# An antibody Fv against acyl carrier protein

The target is acyl carrier protein: MFDKIAEIIASQLRADQADITEDTNVMEDLGADSLDVVEILMAIEENFGVSVSDDEIPNLKTVRDIVEYVESNM

Starting Fv, numbered sequentially along each chain: VH: QVKLQQSGAEFVKAGASVKLSCKTSGYTFTSLIIHWVKQSPGQGLEWIGEIKAKNGLKNYNQKFKGKATLTVDKSSSTAYMHLNSLTSEDSAVYYCTSQKRGISSWGQGTTVTVSS VL: DIELTQSPLSLPVSLGDQASISCTSSQSLDDEYVSTRFHWYLQKPGQSPKLLIYTVSNRFSGVPDRFSGSGSGTDFTLKISRVEAADLGIYFCSQSYGTTDTFGGGTKLEIK

Structure prediction before any mutation:
């Protein structure tokens, strides 16, 4: 799951997937703004069928946070 | 609508440096990714690189590493490209452009002419 | 780097003709999780390039429906169903896969 999420994030943010780790902060380390995060989560929903409620978005800071959320809600 | 206003033409001697500017308006600057593109006479378009206005993260075409340096100034909503050690091969029109979230805008281009 | 090869380099047409421009990538641009990042631009004489088609087949705002894009993998096509004078200029394909962009060499659409 990590590799798949990292691929989506890298593609959306034009980042090198090899530089993404579980501890990567999407906004601080990769320069995403809040709309970028929404677009990443929309791509995740489209690919894996997992939606993220507005209340949960602030809790999803690192790639690990996103991967754990997706795996727990599949 | 985002507008990109580029600095004026540059006429410089070989070996010199030049700093081109791209002032943005009509959109939140920190939401932009600013790309730079070279168009040589009789040649196509070459992508030089990009910079994220939010935090200054950059991606470069390998061909232009060491030649071009991209920066931003958030306070003036302006992106810059510094070209060093100019040669006649650097004579071209240089564009800035931003392509994100249904935005597609190009600056008017800056002509750089390098004399020997 | 991903190379894009356009053909033809020059495409002479009469007004009202259908035109077709090809662009071939040196490697597949298919992506499992996101839309294919392949685009078309038009540069009219004396102007900056302007986006026509993004992500293979989506027309940018204000682009007439006589423009259509198609393709997958390594092979992409731009079609113009009825060429108008406003369509003349140089067409560039581009890709934005990964962290670097490249452009094709251009196709000049011109009157016979």
């Amino acid at each position: 799951m990590f590799d798949k999420i990292a691929e989506i994030i890298a593609s959306q943010l034009r980042a090198d997937q090899a530089d993404i780790t579980e501890d990567t902060n999407v906004m601080e380390d990769l320069g995403a703004d809040s709309l970028d995060v929404v677009e990443i989560l929309m791509a995740i929903e489209e690919n894996f069928g997992v939606s993220v409620s507005d209340d949960e978005i602030p809790n999803l800071k690192t790639v690990r946070d996103i991967v754990e959320y997706v795996e727990s809600n599949m | 609508q985002v507008k990109l206003q580029q600095s004026g033409a540059e006429f410089v001697k070989a070996g010199a440096s030049v700093k081109l500017s791209c002032k943005t308006s009509g959109y939140t600057f920190t939401s932009l990714i600013i790309h730079w593109v070279k168009q040589s006479p009789g040649q196509g378009l070459e992508w030089i690189g990009e910079i994220k206005a939010k935090n200054g993260l950059k991606n470069y075409n390998q061909k232009f590493k060491g030649k071009a340096t991209l920066t931003v100034d958030k306070s003036s909503s302006t992106a810059y490209m510094h070209l060093n050690s100019l040669t006649s091969e650097d004579s071209a029109v240089y564009y800035c452009t931003s392509q994100k979230r249904g935005i597609s805008s190009w600056g008017q281009g800056t002509t750089v002419t390098v004399s020997s | 780097d991903i190379e894009l090869t356009q053909s033809p380099l020059s495409l002479p047409v009469s007004l009202g003709d259908q035109a077709s421009i090809s662009c071939t990538s040196s490697q597949s641009l298919d992506d499992e999780y996101v839309s294919t990042r392949f685009h078309w631009y038009l540069q009219k004489p004396g102007q900056s390039p302007k986006l026509l088609i993004y992500t293979v087949s989506n027309r940018f705002s204000g682009v007439p429906d006589r423009f259509s894009g198609s393709g997958s993998g390594t092979d992409f096509t731009l079609k113009i169903s009825r060429v108008e004078a406003a369509d003349l200029g140089i067409y560039f394909c581009s890709q934005s896969y990964g962290t670097t962009d490249t452009f094709g060499g251009g196709t000049k659409l011109e009157i016979k």

Every structure and change in binding reported here is computed, not measured.

## Around target R14

Step 1. The predicted verdict on heavy N59Y is greatly reduced binding. In the starting design, this CDR-H2 asparagine hydrogen-bonds to the backbone of target R14. With tyrosine, the complex cannot be modelled reliably. A short amide may suit the site better than a long phenol, and the starting design remains the reference.

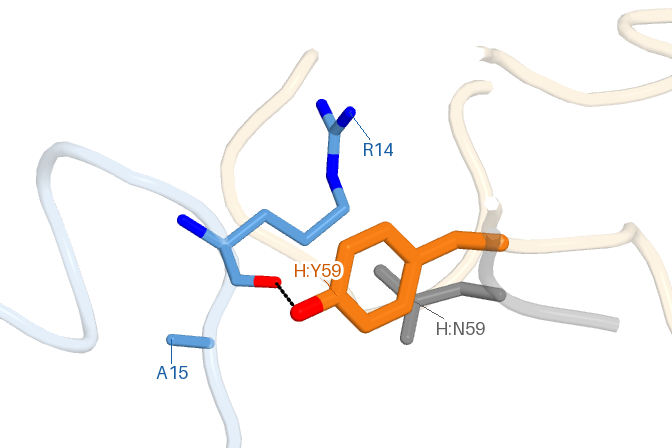
Heavy N59Y beside target R14 and A15, with the old side chain gray, the new one orange and target residues blue. The close-ups each come from a single predicted structure, whose polar contacts are dashed; some don't hold up in repeat predictions, and the text doesn't count them.

Step 2. The modelled outcome of light G98A for engagement of the target is a large loss. This CDR-L3 glycine only grazes target R14, yet alanine leaves no trustworthy pose. So faint a contact does not explain the loss; the loop may need glycine's backbone freedom. The glycine stays.

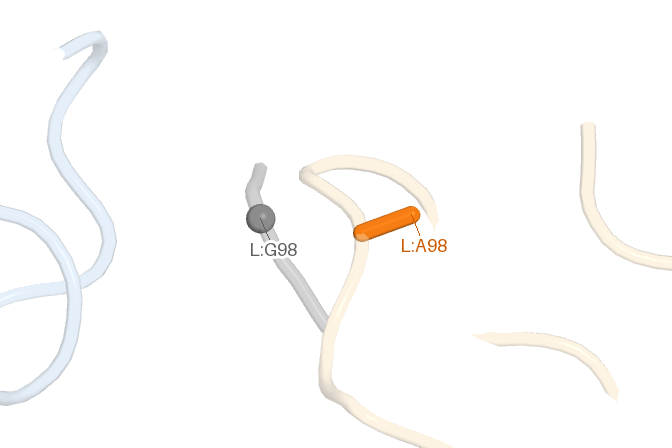
Light G98A, with no target residue close enough to be drawn.

Step 3. Light S96G modifies the same loop, and predicted affinity rises. Serine and glycine both hydrogen-bond to target R14 through their own backbone, so the differences lie elsewhere. Heavy K52 now rests against target G31, while heavy N55 and light R37 gain hydrogen bonds to the backbones of target E28 and Q12, respectively. Heavy E50 loses its packing against target R14, and light Y33 its backbone bond to target N47. Removing the side chain may let the Fv settle differently. This design becomes the reference.

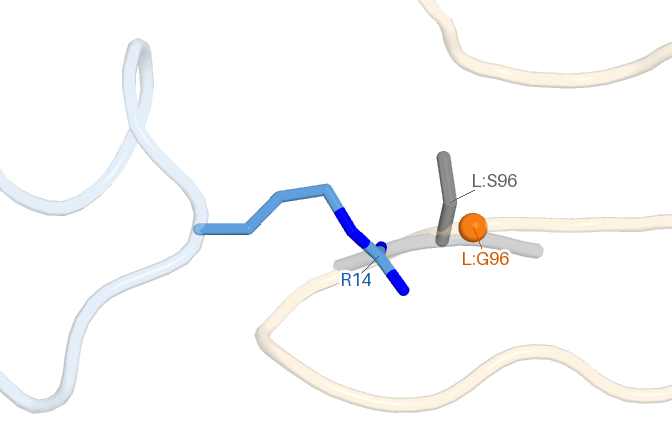
Light S96G beside target R14.

## CDR-H2 and CDR-L3 at the target's loops

Step 4. Computed for heavy L57R: essentially unaltered binding. Leucine at this CDR-H2 position lies against target L30, and arginine does the same, plausibly using the nonpolar stretch of its side chain. The reference keeps leucine.

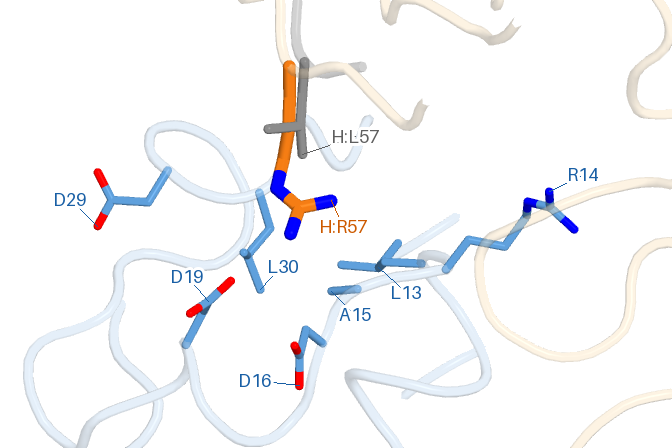
Heavy L57R among target L13, R14, A15, D16, D19, D29 and L30.

Step 5. With heavy K52Y, binding drops sharply, per model. The CDR-H2 lysine donates hydrogen bonds to the backbones of target L13 and L30 and leans on target G31. On this reference, tyrosine yields no dependable pose, so there are no new contacts to explain the drop. The swap is set aside.

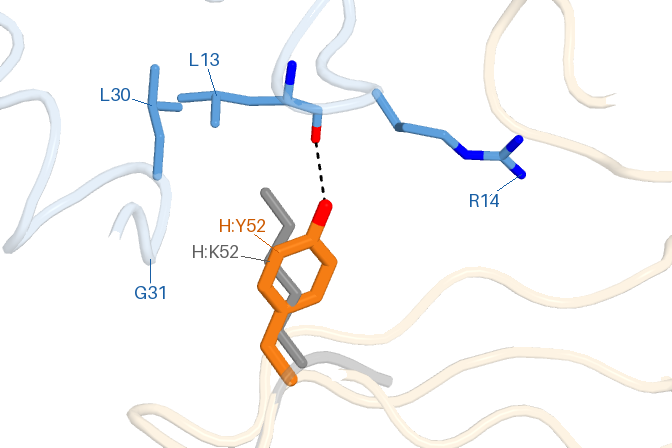
Heavy K52Y near target L13, R14, L30 and G31.

Step 6. The verdict on light G98Y is much weaker predicted binding. In the current reference, the glycine backbone hydrogen-bonds to target R14. Tyrosine merely brushes that residue, although heavy E50 regains its packing there. Since both a methyl group and a large ring are costly, the loop probably needs a shape that glycine adopts most easily. The reference stands.

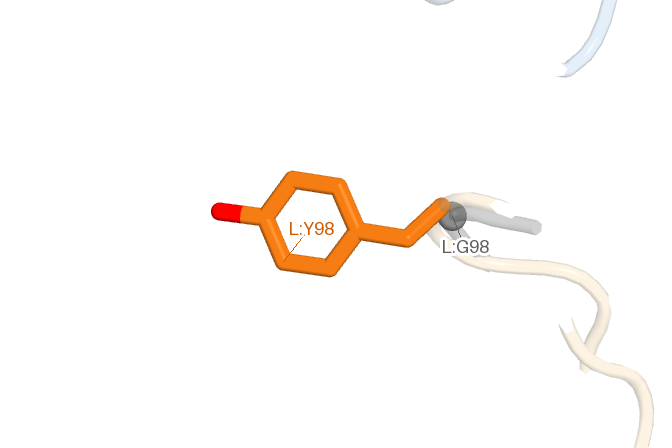
Light G98Y, with no target residue near enough to appear.

## CDR-L1 on the helices, and the loop contacts

Step 7. The expected outcome of light Y33F is about no change in engagement. The CDR-L1 tyrosine lies across target E7, I8 and N47, all in helices. Phenylalanine keeps these contacts, adds target K4 and S11, and makes a backbone hydrogen bond to target Q12. The hydroxyl appears dispensable, but the reference retains tyrosine.

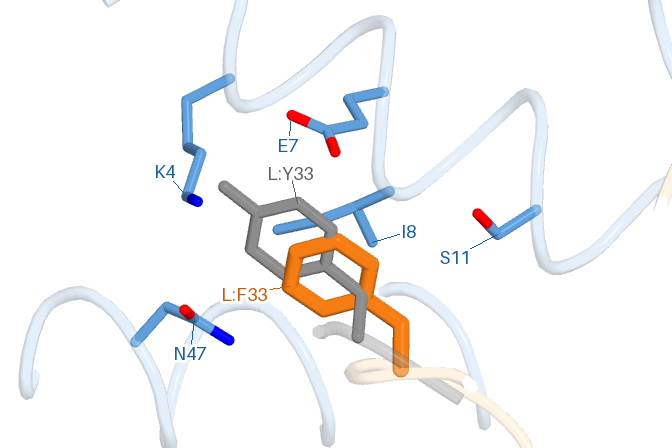
Light Y33F against target K4, E7, I8, S11 and N47.

Step 8. Heavy K54T and light G96V modify the binder together, and its predicted affinity falls steeply. Beforehand, the CDR-H2 lysine stretches along target M27, G31, A32 and D33, and the glycine backbone bonds to target R14. Afterwards, the Fv cannot be placed with confidence. Threonine may lack the reach, or branched valine may crowd CDR-L3, but their effects cannot be separated. Neither is kept.

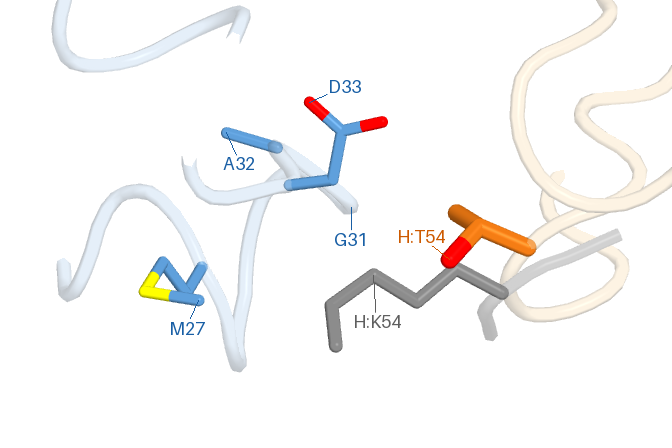
Heavy K54T alongside target M27, G31, A32 and D33.

Step 9. Computed for heavy L57I with light Y33Q: far weaker binding. Isoleucine preserves leucine's contact with target L30. Glutamine keeps the contact with target I8, touches target S11 and hydrogen-bonds to target N47 and, through its backbone, target Q12, but loses target E7. Heavy K54 also slips off target A32. Losing the broad ring is a plausible cause, though neither swap is tested alone. Both are discarded.

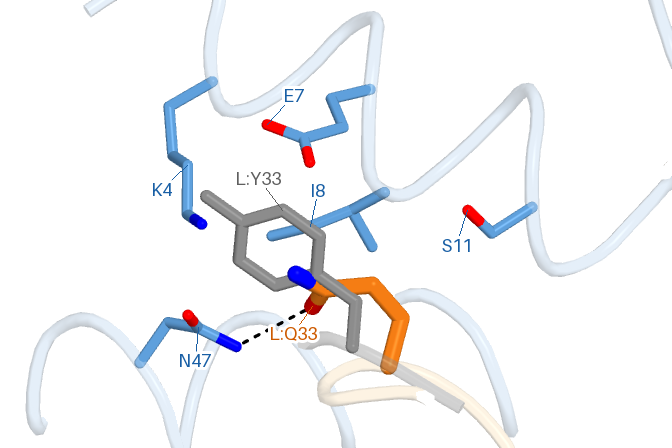
Light Y33Q against target K4, E7, I8, S11 and N47.

Step 10. With light G96P, binding drops heavily, per model. The glycine's backbone bond to target R14 gives way to a complex with no reliable arrangement. Proline restricts the backbone and has no amide hydrogen, so it may prevent a loop shape open to both serine and glycine. Glycine is retained.

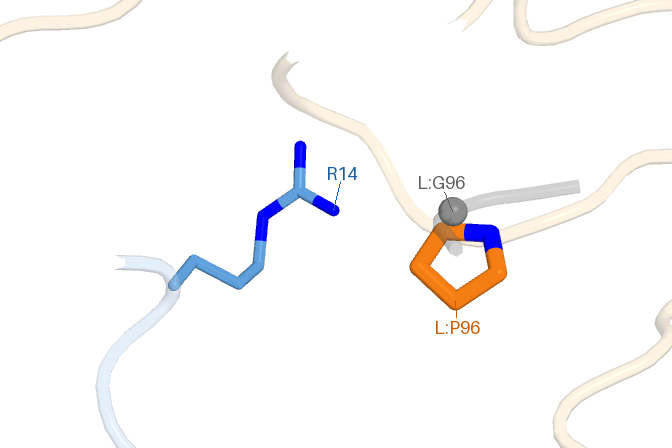
Light G96P beside target R14, with the variant laid onto the earlier design's pose.

## The heavy chain along the acidic stretch

Step 11. The predicted verdict on heavy S31D with heavy L57R is improved binding. In CDR-H1, a serine that skims target D33 becomes an aspartate close to it, a pairing that would normally repel. Arginine maintains leucine's contact with target L30. These contacts do not explain the gain. Heavy L57R alone is about neutral in step 4, so the benefit may come from the aspartate or from the combination. Both swaps enter the reference.

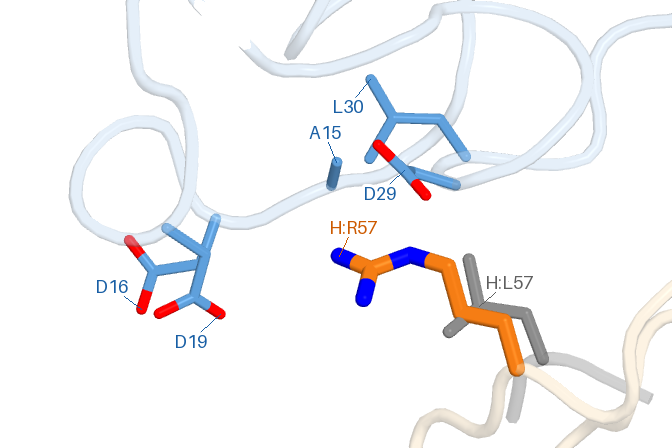
Heavy L57R among target A15, D16, D19, D29 and L30.

Step 12. The modelled outcome of heavy R101H is a loss of engagement. This CDR-H3 arginine forms salt bridges with target D33, D36 and E39 and sits against target L35. Histidine still meets L35, but offers only hydrogen bonds to D33 and D36. Light T99 also loses touch with target A15. The acidic cluster likely prefers a long, charged side chain to a shorter, mostly neutral one. Arginine stays.

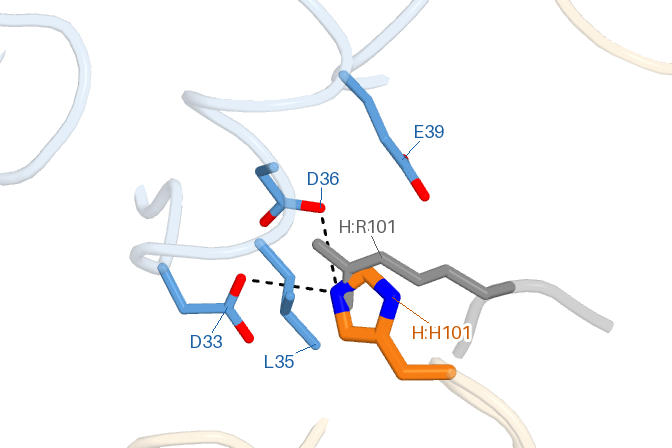
Heavy R101H near target D33, L35, D36 and E39, with the old binder laid onto the new pose.

Step 13. Heavy K52R and heavy R57F modify CDR-H2, and expected affinity falls. At heavy 52, arginine keeps the contact with target G31 and the bond to the target L13 backbone, trades the backbone of target L30 for that of G31, and adds a salt bridge to target D36. At heavy 57, the packing shifts from target L30 to A15. Letting go of L30 may outweigh the new salt bridge, but neither swap can be singled out. The reference is unchanged.

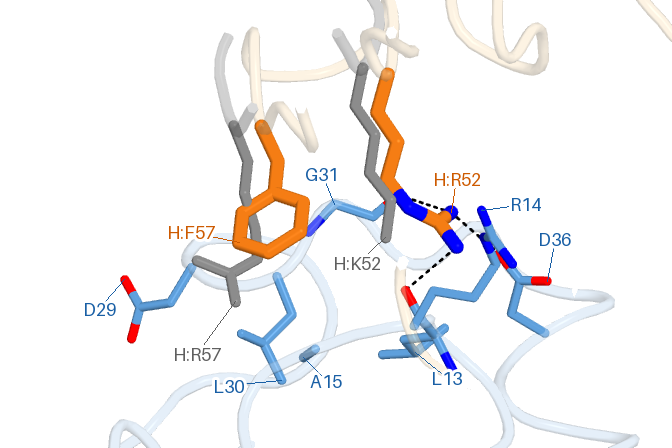
Heavy K52R and heavy R57F among target L13, R14, A15, D29, L30, G31 and D36.

## The target's first helix and the loop after it

Step 14. Computed for light Y33L: weaker binding. In this reference, tyrosine hydrogen-bonds to target K4 and E7 and covers target E7, I8, S11 and N47. Leucine loses those bonds and the N47 contact, while gaining a backbone bond to target Q12. Light E32 also no longer sits near the like charge of target E7. Given that phenylalanine is tolerated in step 7, the missing ring probably matters more than the missing hydroxyl. Tyrosine remains.

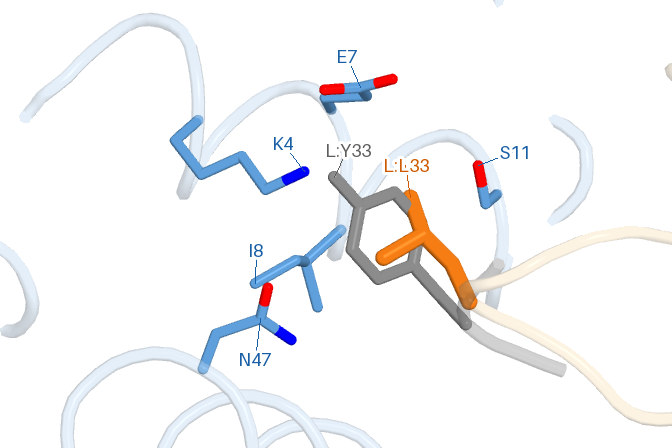
Light Y33L against target K4, E7, I8, S11 and N47.

Step 15. With heavy N59D, binding drops sharply, per model. Asparagine bonds to the backbone of target R14, whereas aspartate produces no credible pose. The two are similar in size, but aspartate is charged and cannot donate a hydrogen bond to a carbonyl. Together with step 1, this suggests a need for a compact, neutral donor. The swap is dropped.

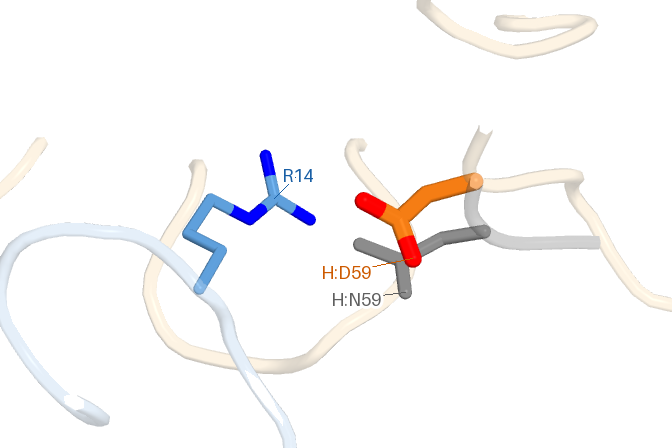
Heavy N59D beside target R14.

Step 16. The predicted verdict on light D101S is roughly unchanged binding. The CDR-L3 aspartate's salt bridge with target R14 becomes a hydrogen bond from serine, and heavy K52 loses its bond to the backbone of target L30. A neutral polar partner may suffice because other residues also hold R14. The reference keeps aspartate.

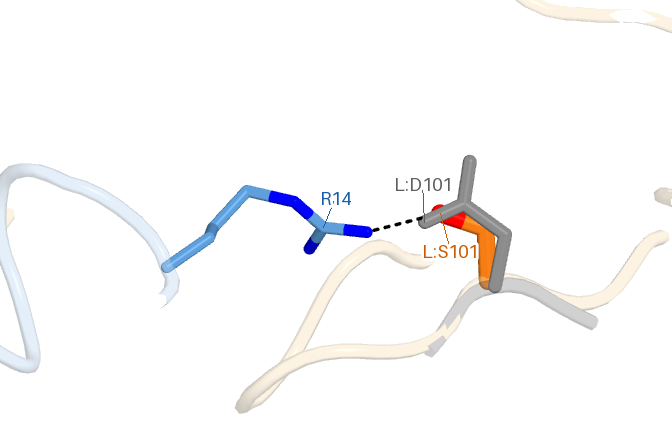
Light D101S beside target R14.

Step 17. The modelled outcome of heavy K52Y on the current reference is an improvement in engagement. Tyrosine retains lysine's bond to the target L13 backbone and its contact with target G31, but not the bond to target L30. Light Y33 gains packing against target K4, and heavy D31 is no longer close to target D33, which may ease repulsion. Heavy R101 loses its salt bridge to target E39, and light T99 its contact with target A15.

The same swap brings a large predicted loss in step 5. The two backgrounds differ only by heavy S31D and L57R, so tyrosine's benefit appears to depend on one or both. This design becomes the reference.

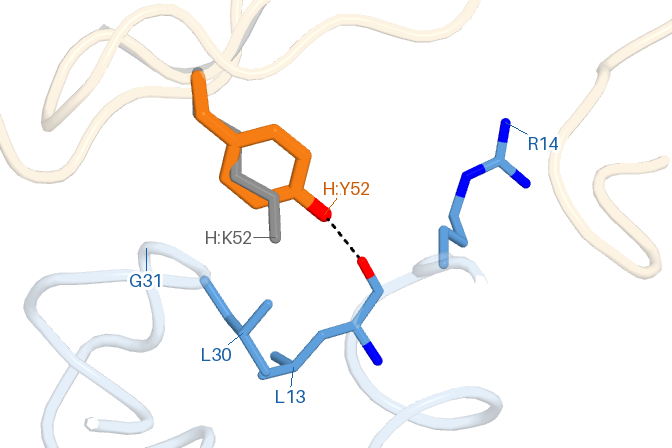
Heavy K52Y near target L13, R14, L30 and G31.

## The whole interface

The best design overall carries light S96G with heavy S31D, K52Y and L57R. It is predicted to bind far better than the start, and its interface is modelled with confidence.

Final Fv: VH: QVKLQQSGAEFVKAGASVKLSCKTSGYTFTDLIIHWVKQSPGQGLEWIGEIYAKNGRKNYNQKFKGKATLTVDKSSSTAYMHLNSLTSEDSAVYYCTSQKRGISSWGQGTTVTVSS VL: DIELTQSPLSLPVSLGDQASISCTSSQSLDDEYVSTRFHWYLQKPGQSPKLLIYTVSNRFSGVPDRFSGSGSGTDFTLKISRVEAADLGIYFCSQGYGTTDTFGGGTKLEIK

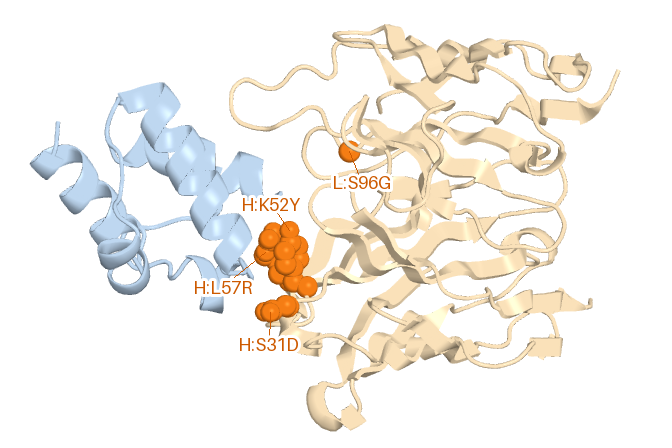
The whole final complex, with the target pale blue, the binder pale orange and side chains that differ from the start as orange spheres.

The predictions favor a binder that surrounds target R14. Heavy E50 and light D101 supply salt bridges, though serine is tolerated at light 101, and the backbones of light G96, G98 and T99 supply hydrogen bonds. Glycine is preferred at light 96 and 98, and asparagine at heavy 59. Proline at light 96, alanine or tyrosine at light 98, and tyrosine or aspartate at heavy 59 are best avoided.

On either side, the predictions favor positive charge and an aromatic ring. Heavy K100 and R101 pair with target D33 and D36, where histidine is a poorer substitute for the arginine. Light 33 suits tyrosine or phenylalanine against the target's helices better than leucine.

In CDR-H2, the favored arrangement has heavy Y52 bonding to the target L13 backbone, while heavy R57 bonds to the backbones of target L13, R14 and L30. That tyrosine is favored only in the design that also carries heavy D31 and R57, so the three are best carried together.